User: The target is the AraC family ligand binding domain-containing protein from Savagea. No lab test stands behind any of this: the structures and the effects on binding are all model predictions.
Target sequence: MQKYHIPKQSKKVQAIIQSPPLHVMTVQLKEGEQLAKHQVGRHVLIIVREGRVIFEGESGTFPLTQDDVFHMHPDTPHSVTAVEDTQFFLIQYDE
Starting binder sequence: GFKAGEVINYDKVYARIRKRLDKIALKYPGDEKEIEKRVEKILQTYYNMYGELAKNEQKATYAQLEAFAEAYVIQKLEEIRKELEKKSQ

Modelled complex:
């Protein structure tokens, strides 16, 4: 069992756990910043730590806050826009 | 590089990095220092290739690519280090 401390001030994208099949990162975006359309062959979970972010894909637009857990299946193209300063956990699981 | 509107496929990014790491590990077996030197050059090549995203005001996307590539390489270097420790015991 291991505990990981995530400081408030970290890199824009920081790897926390890289222990296949489990991958955990933090992502920090300033208001208005965007991640270009991308995909990965993993299950993806998004959990917002602070702020508001919008995930856009072919199946719809999903605004997320701390009240939400968001899941994407492998190979789901999406883009991301921060509507305020946001930090979220990006959790990926290999099939 | 990547074109505007193109979907970035991280599995392809990882596969290209993996191929180069595997070749280096075979070429320099047990030479941890040379492996690390060659790995740093691989990362620099991929960072330069993705620098075009930074010029196109997609800095967060560039940082994501860089962090994912770096995390993948760190994992693979640790695997190589553990194999070297097993052989030296």
């Amino acid at each position: 069992m291991q505990k990981y401390h995530i400081p408030k001030q970290s890199k824009k994208v920081q790897a926390i756990i890289q222990s296949p099949p489990l991958h955990v990162m933090t992502v920090q975006l300033k208001e208005g910043e965007q991640l270009a359309k991308h995909q990965v062959g993993r299950h993806v979970l998004i959990i917002v730590r602070e702020g508001r972010v919008i995930f856009e894909g072919e199946s719809g637009t999903f605004p997320l806050t701390q009240d939400d857990v968001f899941h994407m299946h492998p190979d789901t193209p999406h883009s991301v826009t921060a509507v305020e300063d946001t930090q979220f956990f990006l959790i990926q699981y290999d099939e | 590089g990547f074109k505007a509107g193109e979907v970035i496929n991280y599995d392809k990014v990882y596969a290209r990095i993996r191929k180069r790491l595997d070749k280096i590990a075979l070429k320099y077996p047990g030479d941890e220092k040379e492996i690390e030197k060659r790995v740093e050059k691989i990362l620099q090549t991929y960072y330069n290739m993705y620098g075009e995203l930074a010029k196109n005001e997609q800095k967060a996307t560039y940082a994501q690519l860089e962090a994912f590539a770096e995390a993948y390489v760190i994992q693979k270097l640790e695997e190589i280090r553990k194999e070297l420790e097993k052989k030296s015991q």
The starting binder is the first template. Step 1 is a single edit on the binder's third helix, alanine 67 to serine. What does Ala67 touch, and what does the edit do?

Reply: The model can't place the template on the target with any certainty, so no contacts can be assigned to Ala67. With serine there, predicted affinity is lower, and the template stays as it is. The new pose is equally uncertain. Serine adds a polar hydroxyl where alanine has only a small nonpolar methyl, but no contacts are available to show why that matters.

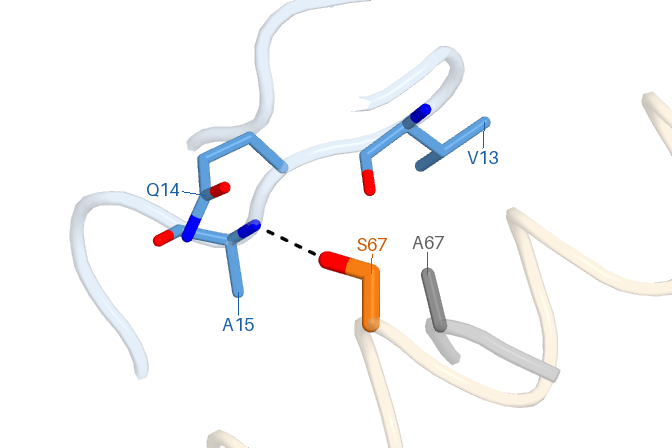
Alanine 67 to serine, with the old side chain in gray, the new one in orange and the target's Val13, Gln14 and Ala15 in blue. Each close-up shows one of several predicted models, with close polar atoms joined by dashes; the discussion ignores those that don't recur across predictions.

User: Step 2 makes three edits on the same helix: glutamate 57 to glutamine, alanine 60 to tyrosine and alanine 71 to serine. How do they fare?

Reply: None of the three old residues has a contact that can be trusted yet. Together the edits give a lower predicted affinity, so none is kept. They remove a negative charge, add a large aromatic ring and add a hydroxyl, all at once. With no reliable pose before or after, the loss can't be pinned on any of them.

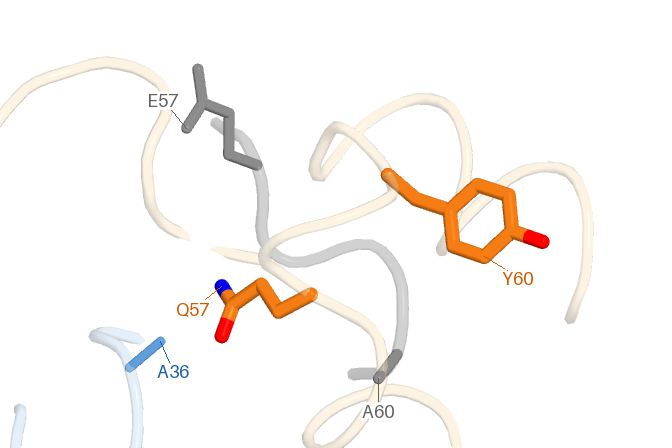
Alanine 60 to tyrosine and glutamate 57 to glutamine near the target's Ala36, with the old binder laid onto the new pose.

User: Step 3 takes one of those edits alone, alanine 71 to serine. Does it behave differently by itself?

Reply: Ala71 sits further along helix 3, and its surroundings are still unresolved. Predicted affinity is lower again, and alanine stays in the template. So this edit is unfavorable in the predictions even without its former partners. The change is small, one added hydroxyl, and the uncertain pose offers no explanation.

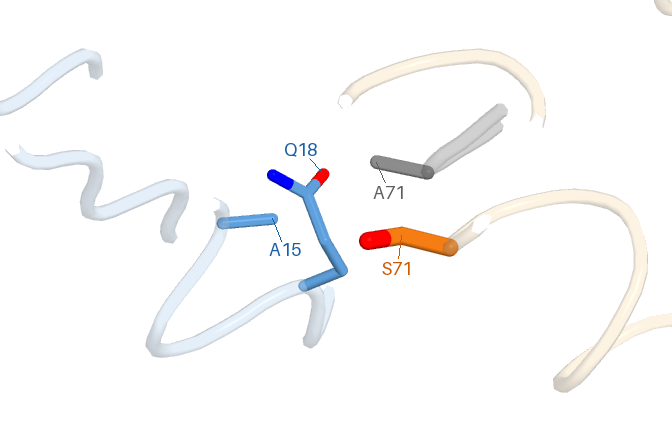
Alanine 71 to serine, with the target's Ala15 and Gln18 drawn.

User: Step 4 moves to the loop before the binder's first helix: asparagine 9 to serine. What happens?

Reply: Asn9 has no dependable contact to report. The edit leaves predicted affinity lower, and asparagine remains. Serine is polar too, but shorter and without the amide group. Whether that loss of reach is the cause can't be read from a pose this unsure.

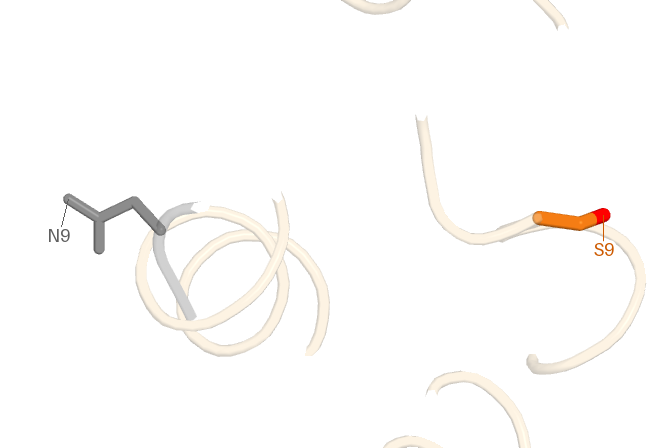
Asparagine 9 to serine, with the old binder laid onto the new pose and no target residue close enough to be drawn.

User: Step 5 is next door in the loop, isoleucine 8 to asparagine. Greasy to polar: how does it do?

Reply: Nothing firm is known about what Ile8 touches in this template. Predicted affinity is lower with asparagine, so isoleucine stays. The edit gives up a branched hydrophobic side chain for a polar amide, which may be the problem, though no trusted contact confirms it.

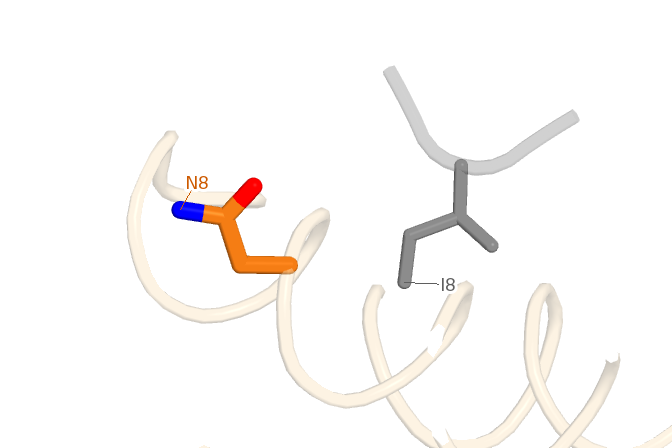
Isoleucine 8 to asparagine, with the old binder laid onto the new pose and no target residue close enough to be drawn.

User: Step 6 combines arginine 20 to lysine on helix 1 with alanine 60 to tyrosine and glutamine 64 to tyrosine on helix 3. What is the result?

Reply: The old contacts are unresolved at all three positions. Predicted affinity is lower, and the template is unchanged. Arginine to lysine keeps the positive charge, while the other two edits put two bulky rings one helical turn apart. That bulk is a plausible suspect, but the edits came as a set and the pose is unclear.

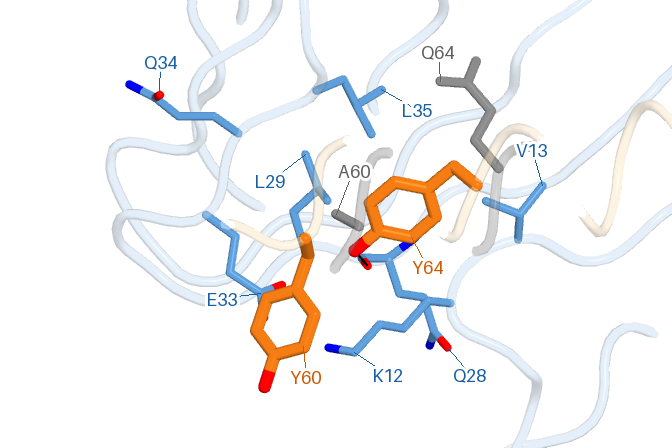
Glutamine 64 to tyrosine and alanine 60 to tyrosine, with the target's Lys12, Val13, Gln28, Leu29, Glu33, Gln34 and Leu35 drawn.

User: Step 7 has three edits: glutamate 6 to aspartate in the loop, tyrosine 10 to methionine at the start of helix 1, and lysine 59 to glutamate on helix 3. What do they do?

Reply: As before, the old residues have no contacts worth trusting. Predicted affinity is much higher, and all three edits enter the new template. The model now settles on a clear pose. The binder's Asp6 lightly touches the target's Lys37. Met10 lies against the target's His38, Gln39 and Val40, and its backbone hydrogen-bonds with that of Gln39. Glu59 rests on the target's Lys12, where its negative charge probably suits better than lysine's positive one, even with the target's Glu33 close by. The three edits arrived together, so none can claim the gain.

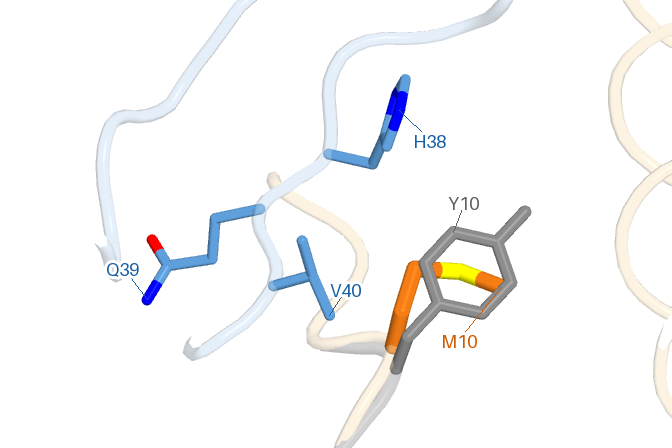
Tyrosine 10 to methionine, with the target's His38, Gln39 and Val40 drawn.

User: From that template, step 8 tries isoleucine 8 to tyrosine, methionine 10 to serine and alanine 63 to valine. What do the old residues touch now?

Reply: Ile8 pairs by backbone hydrogen bonds with the target's Lys37 and Gln39 and lies against His38. Met10 has the contacts just described, and Ala63, on helix 3, sits against the target's Lys12 and Val13. With the edits, predicted affinity is much lower, and the template holds. The clear pose is gone. Serine is too small to replace methionine's contact surface, which may contribute, but the three effects can't be separated.

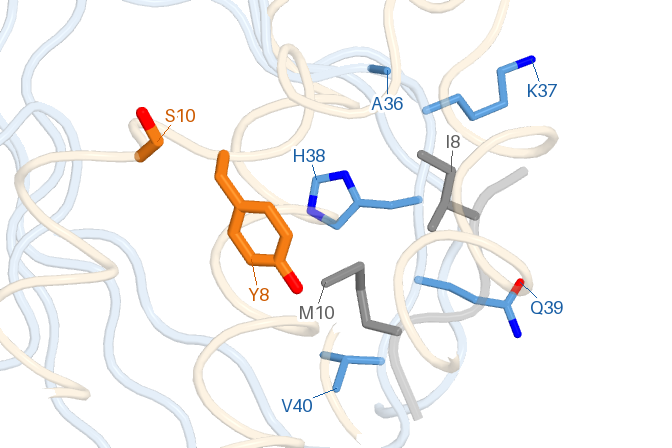
Isoleucine 8 to tyrosine and methionine 10 to serine, with the variant laid onto the earlier design's pose and the target's Ala36, Lys37, His38, Gln39 and Val40 drawn.

User: Step 9 tests alanine 60 to tyrosine by itself. How does it do on this template?

Reply: Ala60 packs against the target's Lys12. Predicted affinity is much lower with tyrosine, so alanine stays. The model no longer finds a dependable pose. Since this is the only edit, the loss belongs to it, and the likely reason is size: a large ring where a methyl group fits closely.

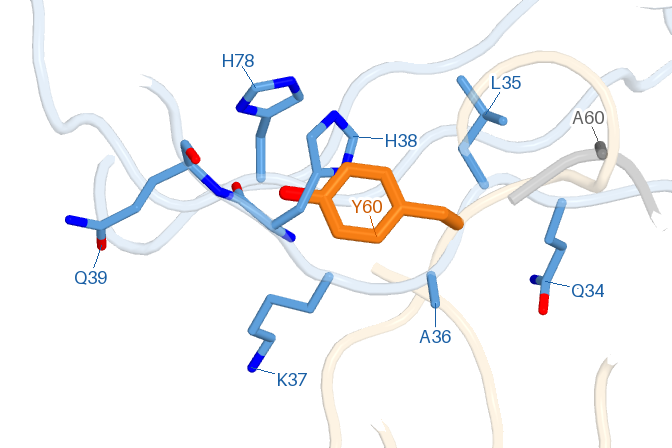
Alanine 60 to tyrosine, with the variant laid onto the earlier design's pose and the target's Gln34, Leu35, Ala36, Lys37, His38, Gln39 and His78 drawn.

User: Step 10 returns to helix 1 with methionine 10 to tyrosine, the residue the starting binder had. What changes?

Reply: Met10 touches the target's His38, Gln39 and Val40. Predicted affinity is higher with tyrosine, which joins the template; aspartate 6 and glutamate 59 remain. Tyr10 keeps the backbone hydrogen bond with the target's Gln39 and still lies against His38 and Val40. Nearby, the binder's Asn9 now packs on Gln39, and Gln64 packs on and hydrogen-bonds to His38. A few contacts fade, including those of Asp11 with Val40 and Leu53 with Ala36. Tyrosine's aromatic ring is probably a good partner for His38.

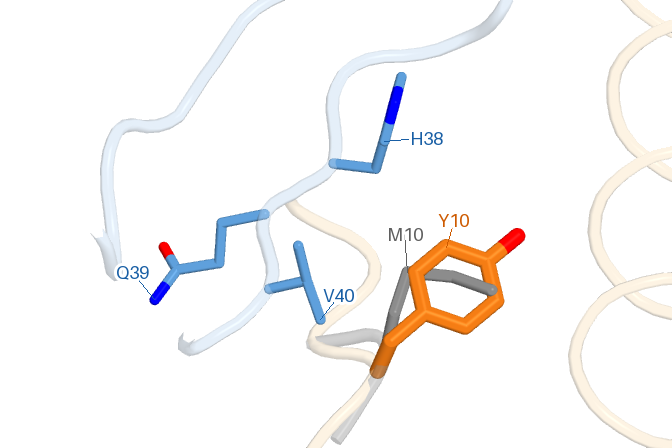
Methionine 10 to tyrosine, with the target's His38, Gln39 and Val40 drawn.

User: Step 11 edits helix 3 of the new template: glutamate 57 to glutamine, alanine 60 to tyrosine and glutamine 64 to tyrosine. What is at stake there?

Reply: Glu57 rests on the target's Gln34 and Ala36. Ala60 makes slight contact with Lys12, Leu29, Gln34 and Leu35, and Gln64 packs on Leu35 and His38 while hydrogen-bonding to His38. Predicted affinity is much lower, and the edits are dropped. No reliable pose survives. Tyrosine 60 was harmful alone in step 9, so its bulk is a likely contributor; the shares of the other two are unknown.

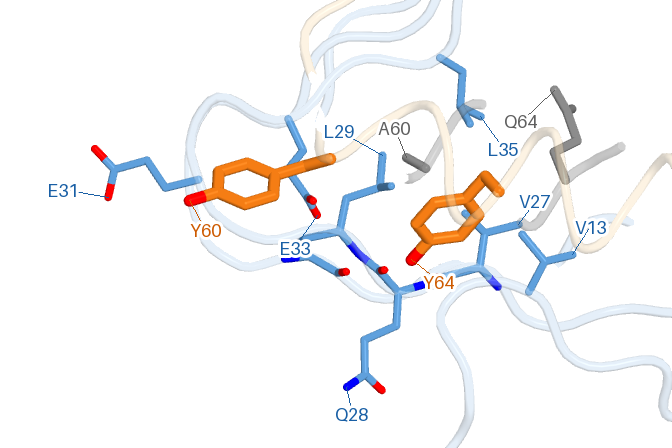
Glutamine 64 to tyrosine and alanine 60 to tyrosine, with the variant laid onto the earlier design's pose and the target's Val13, Val27, Gln28, Leu29, Glu31, Glu33, Leu35 and Thr86 drawn.

User: Step 12 leaves Ala60 alone and makes asparagine 9 to serine, glutamine 64 to tyrosine and alanine 71 to serine. Where does that lead?

Reply: Asn9 packs on the target's Gln39, Gln64 on Leu35 and His38, and Ala71 on Gln18. Predicted affinity is much lower, so the template stands. This time the pose is readable, but shifted. Ser9 scarcely reaches Gln39. Tyr64 moves onto the target's Val13, Val27 and Leu35, giving up His38. Ser71 stays near Gln18 and gains a backbone hydrogen bond to it. Elsewhere, Tyr10 loses His38, and the side chains of Asp11 and Asn56 lose hydrogen bonds to the backbone of the target's Gly41 and Gly32. New contacts from the binder's Tyr47 and Tyr50 evidently don't make up for this in the prediction.

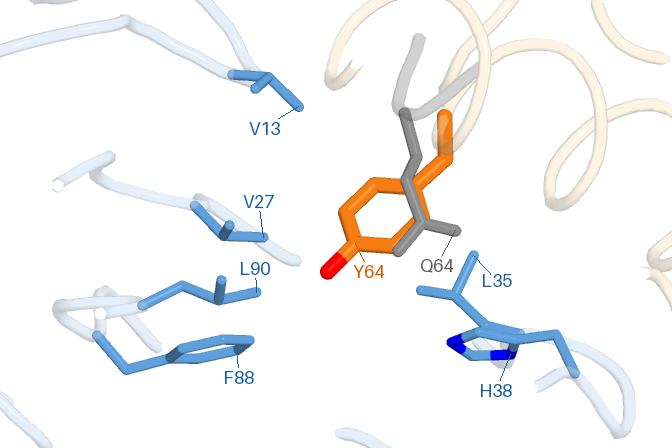
Glutamine 64 to tyrosine, with the target's Val13, Val27, Leu35, His38, Phe88 and Leu90 drawn.

User: Step 13 joins threonine 45 to glutamate on helix 2 with glutamate 57 to glutamine and alanine 60 to tyrosine. Does the helix 2 edit matter?

Reply: Thr45 has no lasting contact with the target, while Glu57 and Ala60 have the contacts given in step 11. Predicted affinity is much lower, and nothing is carried forward. The pose becomes unreliable again. Tyrosine 60 alone could account for this, so the step says little about position 45 or 57.

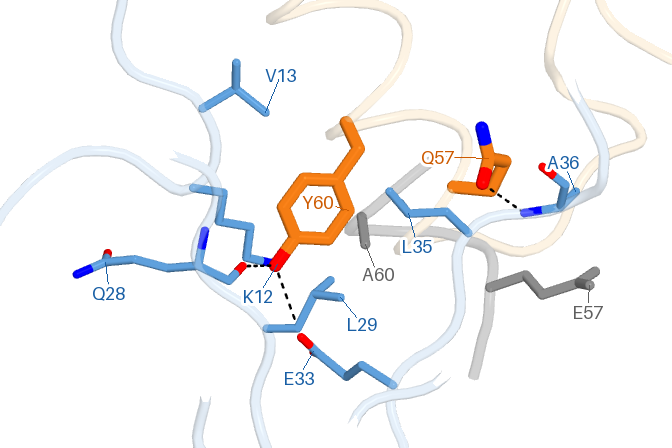
Alanine 60 to tyrosine and glutamate 57 to glutamine, with the target's Lys12, Val13, Gln28, Leu29, Glu33, Leu35 and Ala36 drawn.

User: Step 14 isolates glutamine 64 to tyrosine. What does it show?

Reply: Gln64 packs on the target's Leu35 and His38 and hydrogen-bonds to His38. On its own, the edit makes predicted affinity much lower, and glutamine stays. The confident placement is lost. Tyrosine can also hydrogen-bond, so polarity alone doesn't explain it; the larger, more rigid ring probably suits this spot poorly.

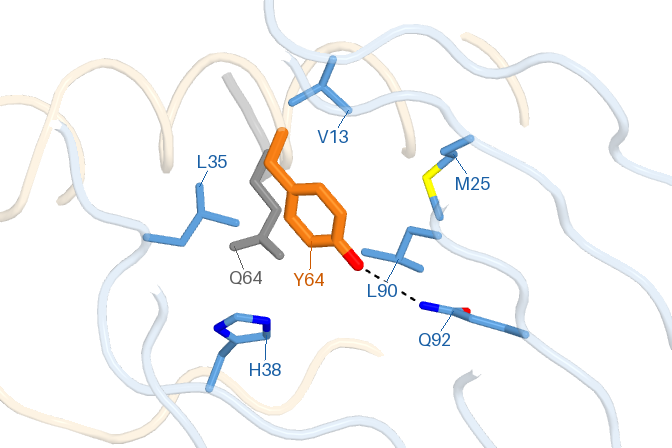
Glutamine 64 to tyrosine, with the target's Val13, Met25, Leu35, His38, Leu90 and Gln92 drawn.

User: Step 15 makes alanine 60 to aspartate, threonine 61 to valine and alanine 71 to threonine. What do these replace?

Reply: Ala60 has its light contacts, and Ala71 lies against the target's Gln18. Thr61 packs on the target's Ala36, and its side chain hydrogen-bonds to that residue's backbone. Predicted affinity is much lower, and the template is kept. The pose can't be trusted. Valine can't make threonine's side-chain hydrogen bond, one probable cost among three mixed effects.

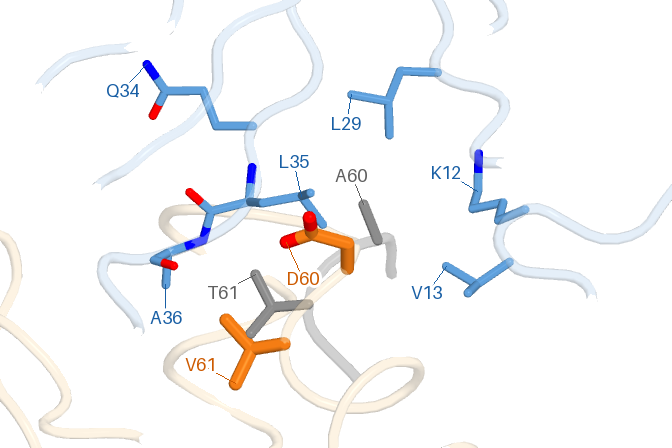
Alanine 60 to aspartate and threonine 61 to valine, with the variant laid onto the earlier design's pose and the target's Lys12, Val13, Leu29, Gln34, Leu35 and Ala36 drawn.

User: Step 16 is alanine 60 to tyrosine alone, now with Tyr10 in the template. Does the new background change the answer?

Reply: Ala60 here grazes the target's Lys12, Leu29, Gln34 and Leu35. Predicted affinity is much lower, as it was with Met10, and alanine stays. Again no firm pose remains. The same result on two templates strengthens the inference that this position has little room for a large side chain.

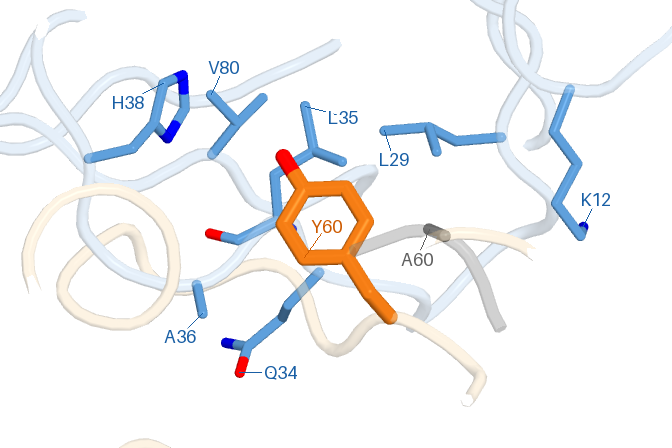
Alanine 60 to tyrosine, with the variant laid onto the earlier design's pose and the target's Lys12, Leu29, Gln34, Leu35, Ala36, His38 and Val80 drawn.

User: Step 17 makes aspartate 6 to glutamate, glutamate 59 to arginine and alanine 67 to phenylalanine. How does that set fare?

Reply: Asp6 just reaches the target's Lys37, Glu59 packs on Lys12 with Glu33 nearby, and Ala67 sits against Val13. Predicted affinity is much lower, and all three edits are dropped. The binding pose is no longer clear. Arginine would set a positive charge near the target's Lys12, a likely drawback, but the set doesn't show how much each edit costs.

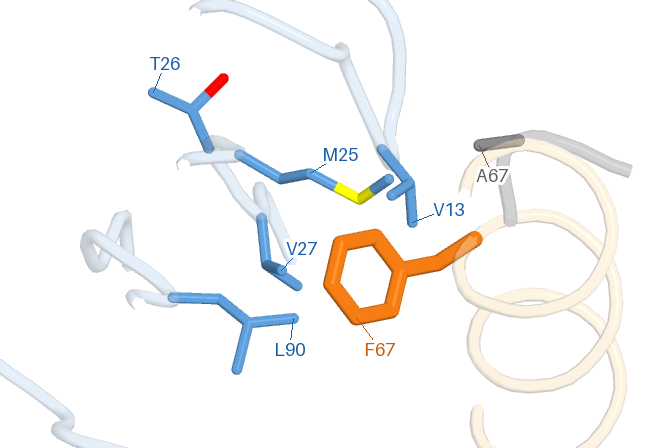
Alanine 67 to phenylalanine, with the variant laid onto the earlier design's pose and the target's Val13, Met25, Thr26, Val27 and Leu90 drawn.

User: Step 18 makes asparagine 56 to serine, glutamate 59 to leucine and glutamate 79 to tyrosine, all on helix 3. What happens?

Reply: Asn56's side chain hydrogen-bonds to the backbone of the target's Gly32, and its backbone bonds with that of Gln34. Glu59 packs on Lys12, and Glu79 only brushes Pro20. Predicted affinity is much lower, and the template is unchanged. The model loses its clear pose. Leucine removes the negative charge beside Lys12, which may hurt, but the edits can't be told apart.

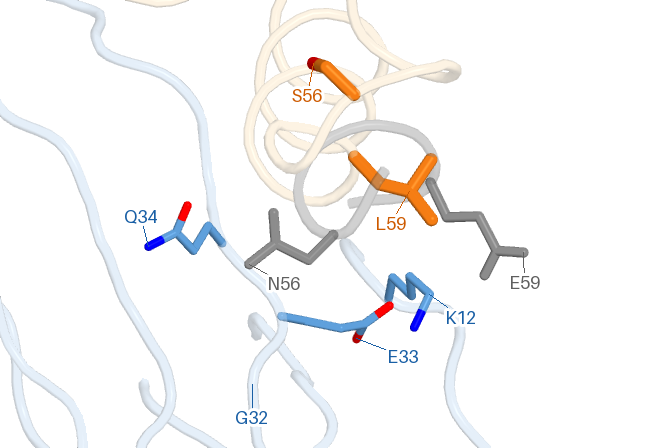
Asparagine 56 to serine and glutamate 59 to leucine, with the variant laid onto the earlier design's pose and the target's Lys12, Gly32, Glu33 and Gln34 drawn.

User: Which design is best overall, and how does it differ from the start?

Reply: The best is the template from step 10. Tyr10 is back to its starting identity, so only two edits remain: glutamate 6 to aspartate and lysine 59 to glutamate. Together they accompany a much higher predicted affinity than the start; their separate shares are unknown.
Best design sequence: GFKAGDVINYDKVYARIRKRLDKIALKYPGDEKEIEKRVEKILQTYYNMYGELAKNEQEATYAQLEAFAEAYVIQKLEEIRKELEKKSQ

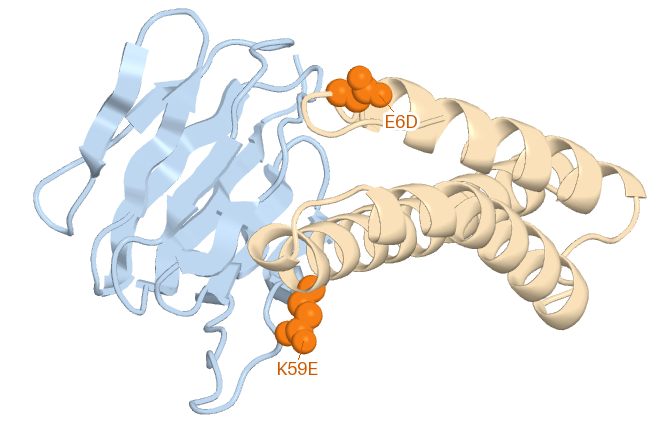
The whole final complex, with the target in pale blue, the binder in pale orange and the side chains that differ from the start as orange spheres.

User: So what does this target want from a binder?

Reply: The predictions favor two contact regions. The first is the binder's loop and the start of helix 1, residues 7 to 11, along the target's Lys37 to Gly41. Ile8 and Tyr10 pair with the target's backbone there. Tyrosine is favored over methionine at 10, asparagine is disfavored at 8, and Asn9 is preferred to serine.

The second is helix 3. Small alanines are favored at 60, 67 and 71. Tyrosine at 60 is the clearest thing to avoid, having failed alone on both templates with a clear pose. Serine is disfavored at 67 and 71, though those single tests lacked a clear pose. Gln64 suits His38 and Leu35 better than tyrosine does. Phe68 packs on the target's Met25 and Leu90, a natural place for a hydrophobic ring, though no edit tests it.

A negative charge at 59 looks suited to the target's Lys12: lysine, arginine and leucine all sit on the losing side of their comparisons, but always alongside other edits. Keeping Asn56 and Thr61, whose side chains hydrogen-bond to the target's backbone, is sensible but likewise not proven by a single edit. Position 57 remains open, because its edit always came with tyrosine 60.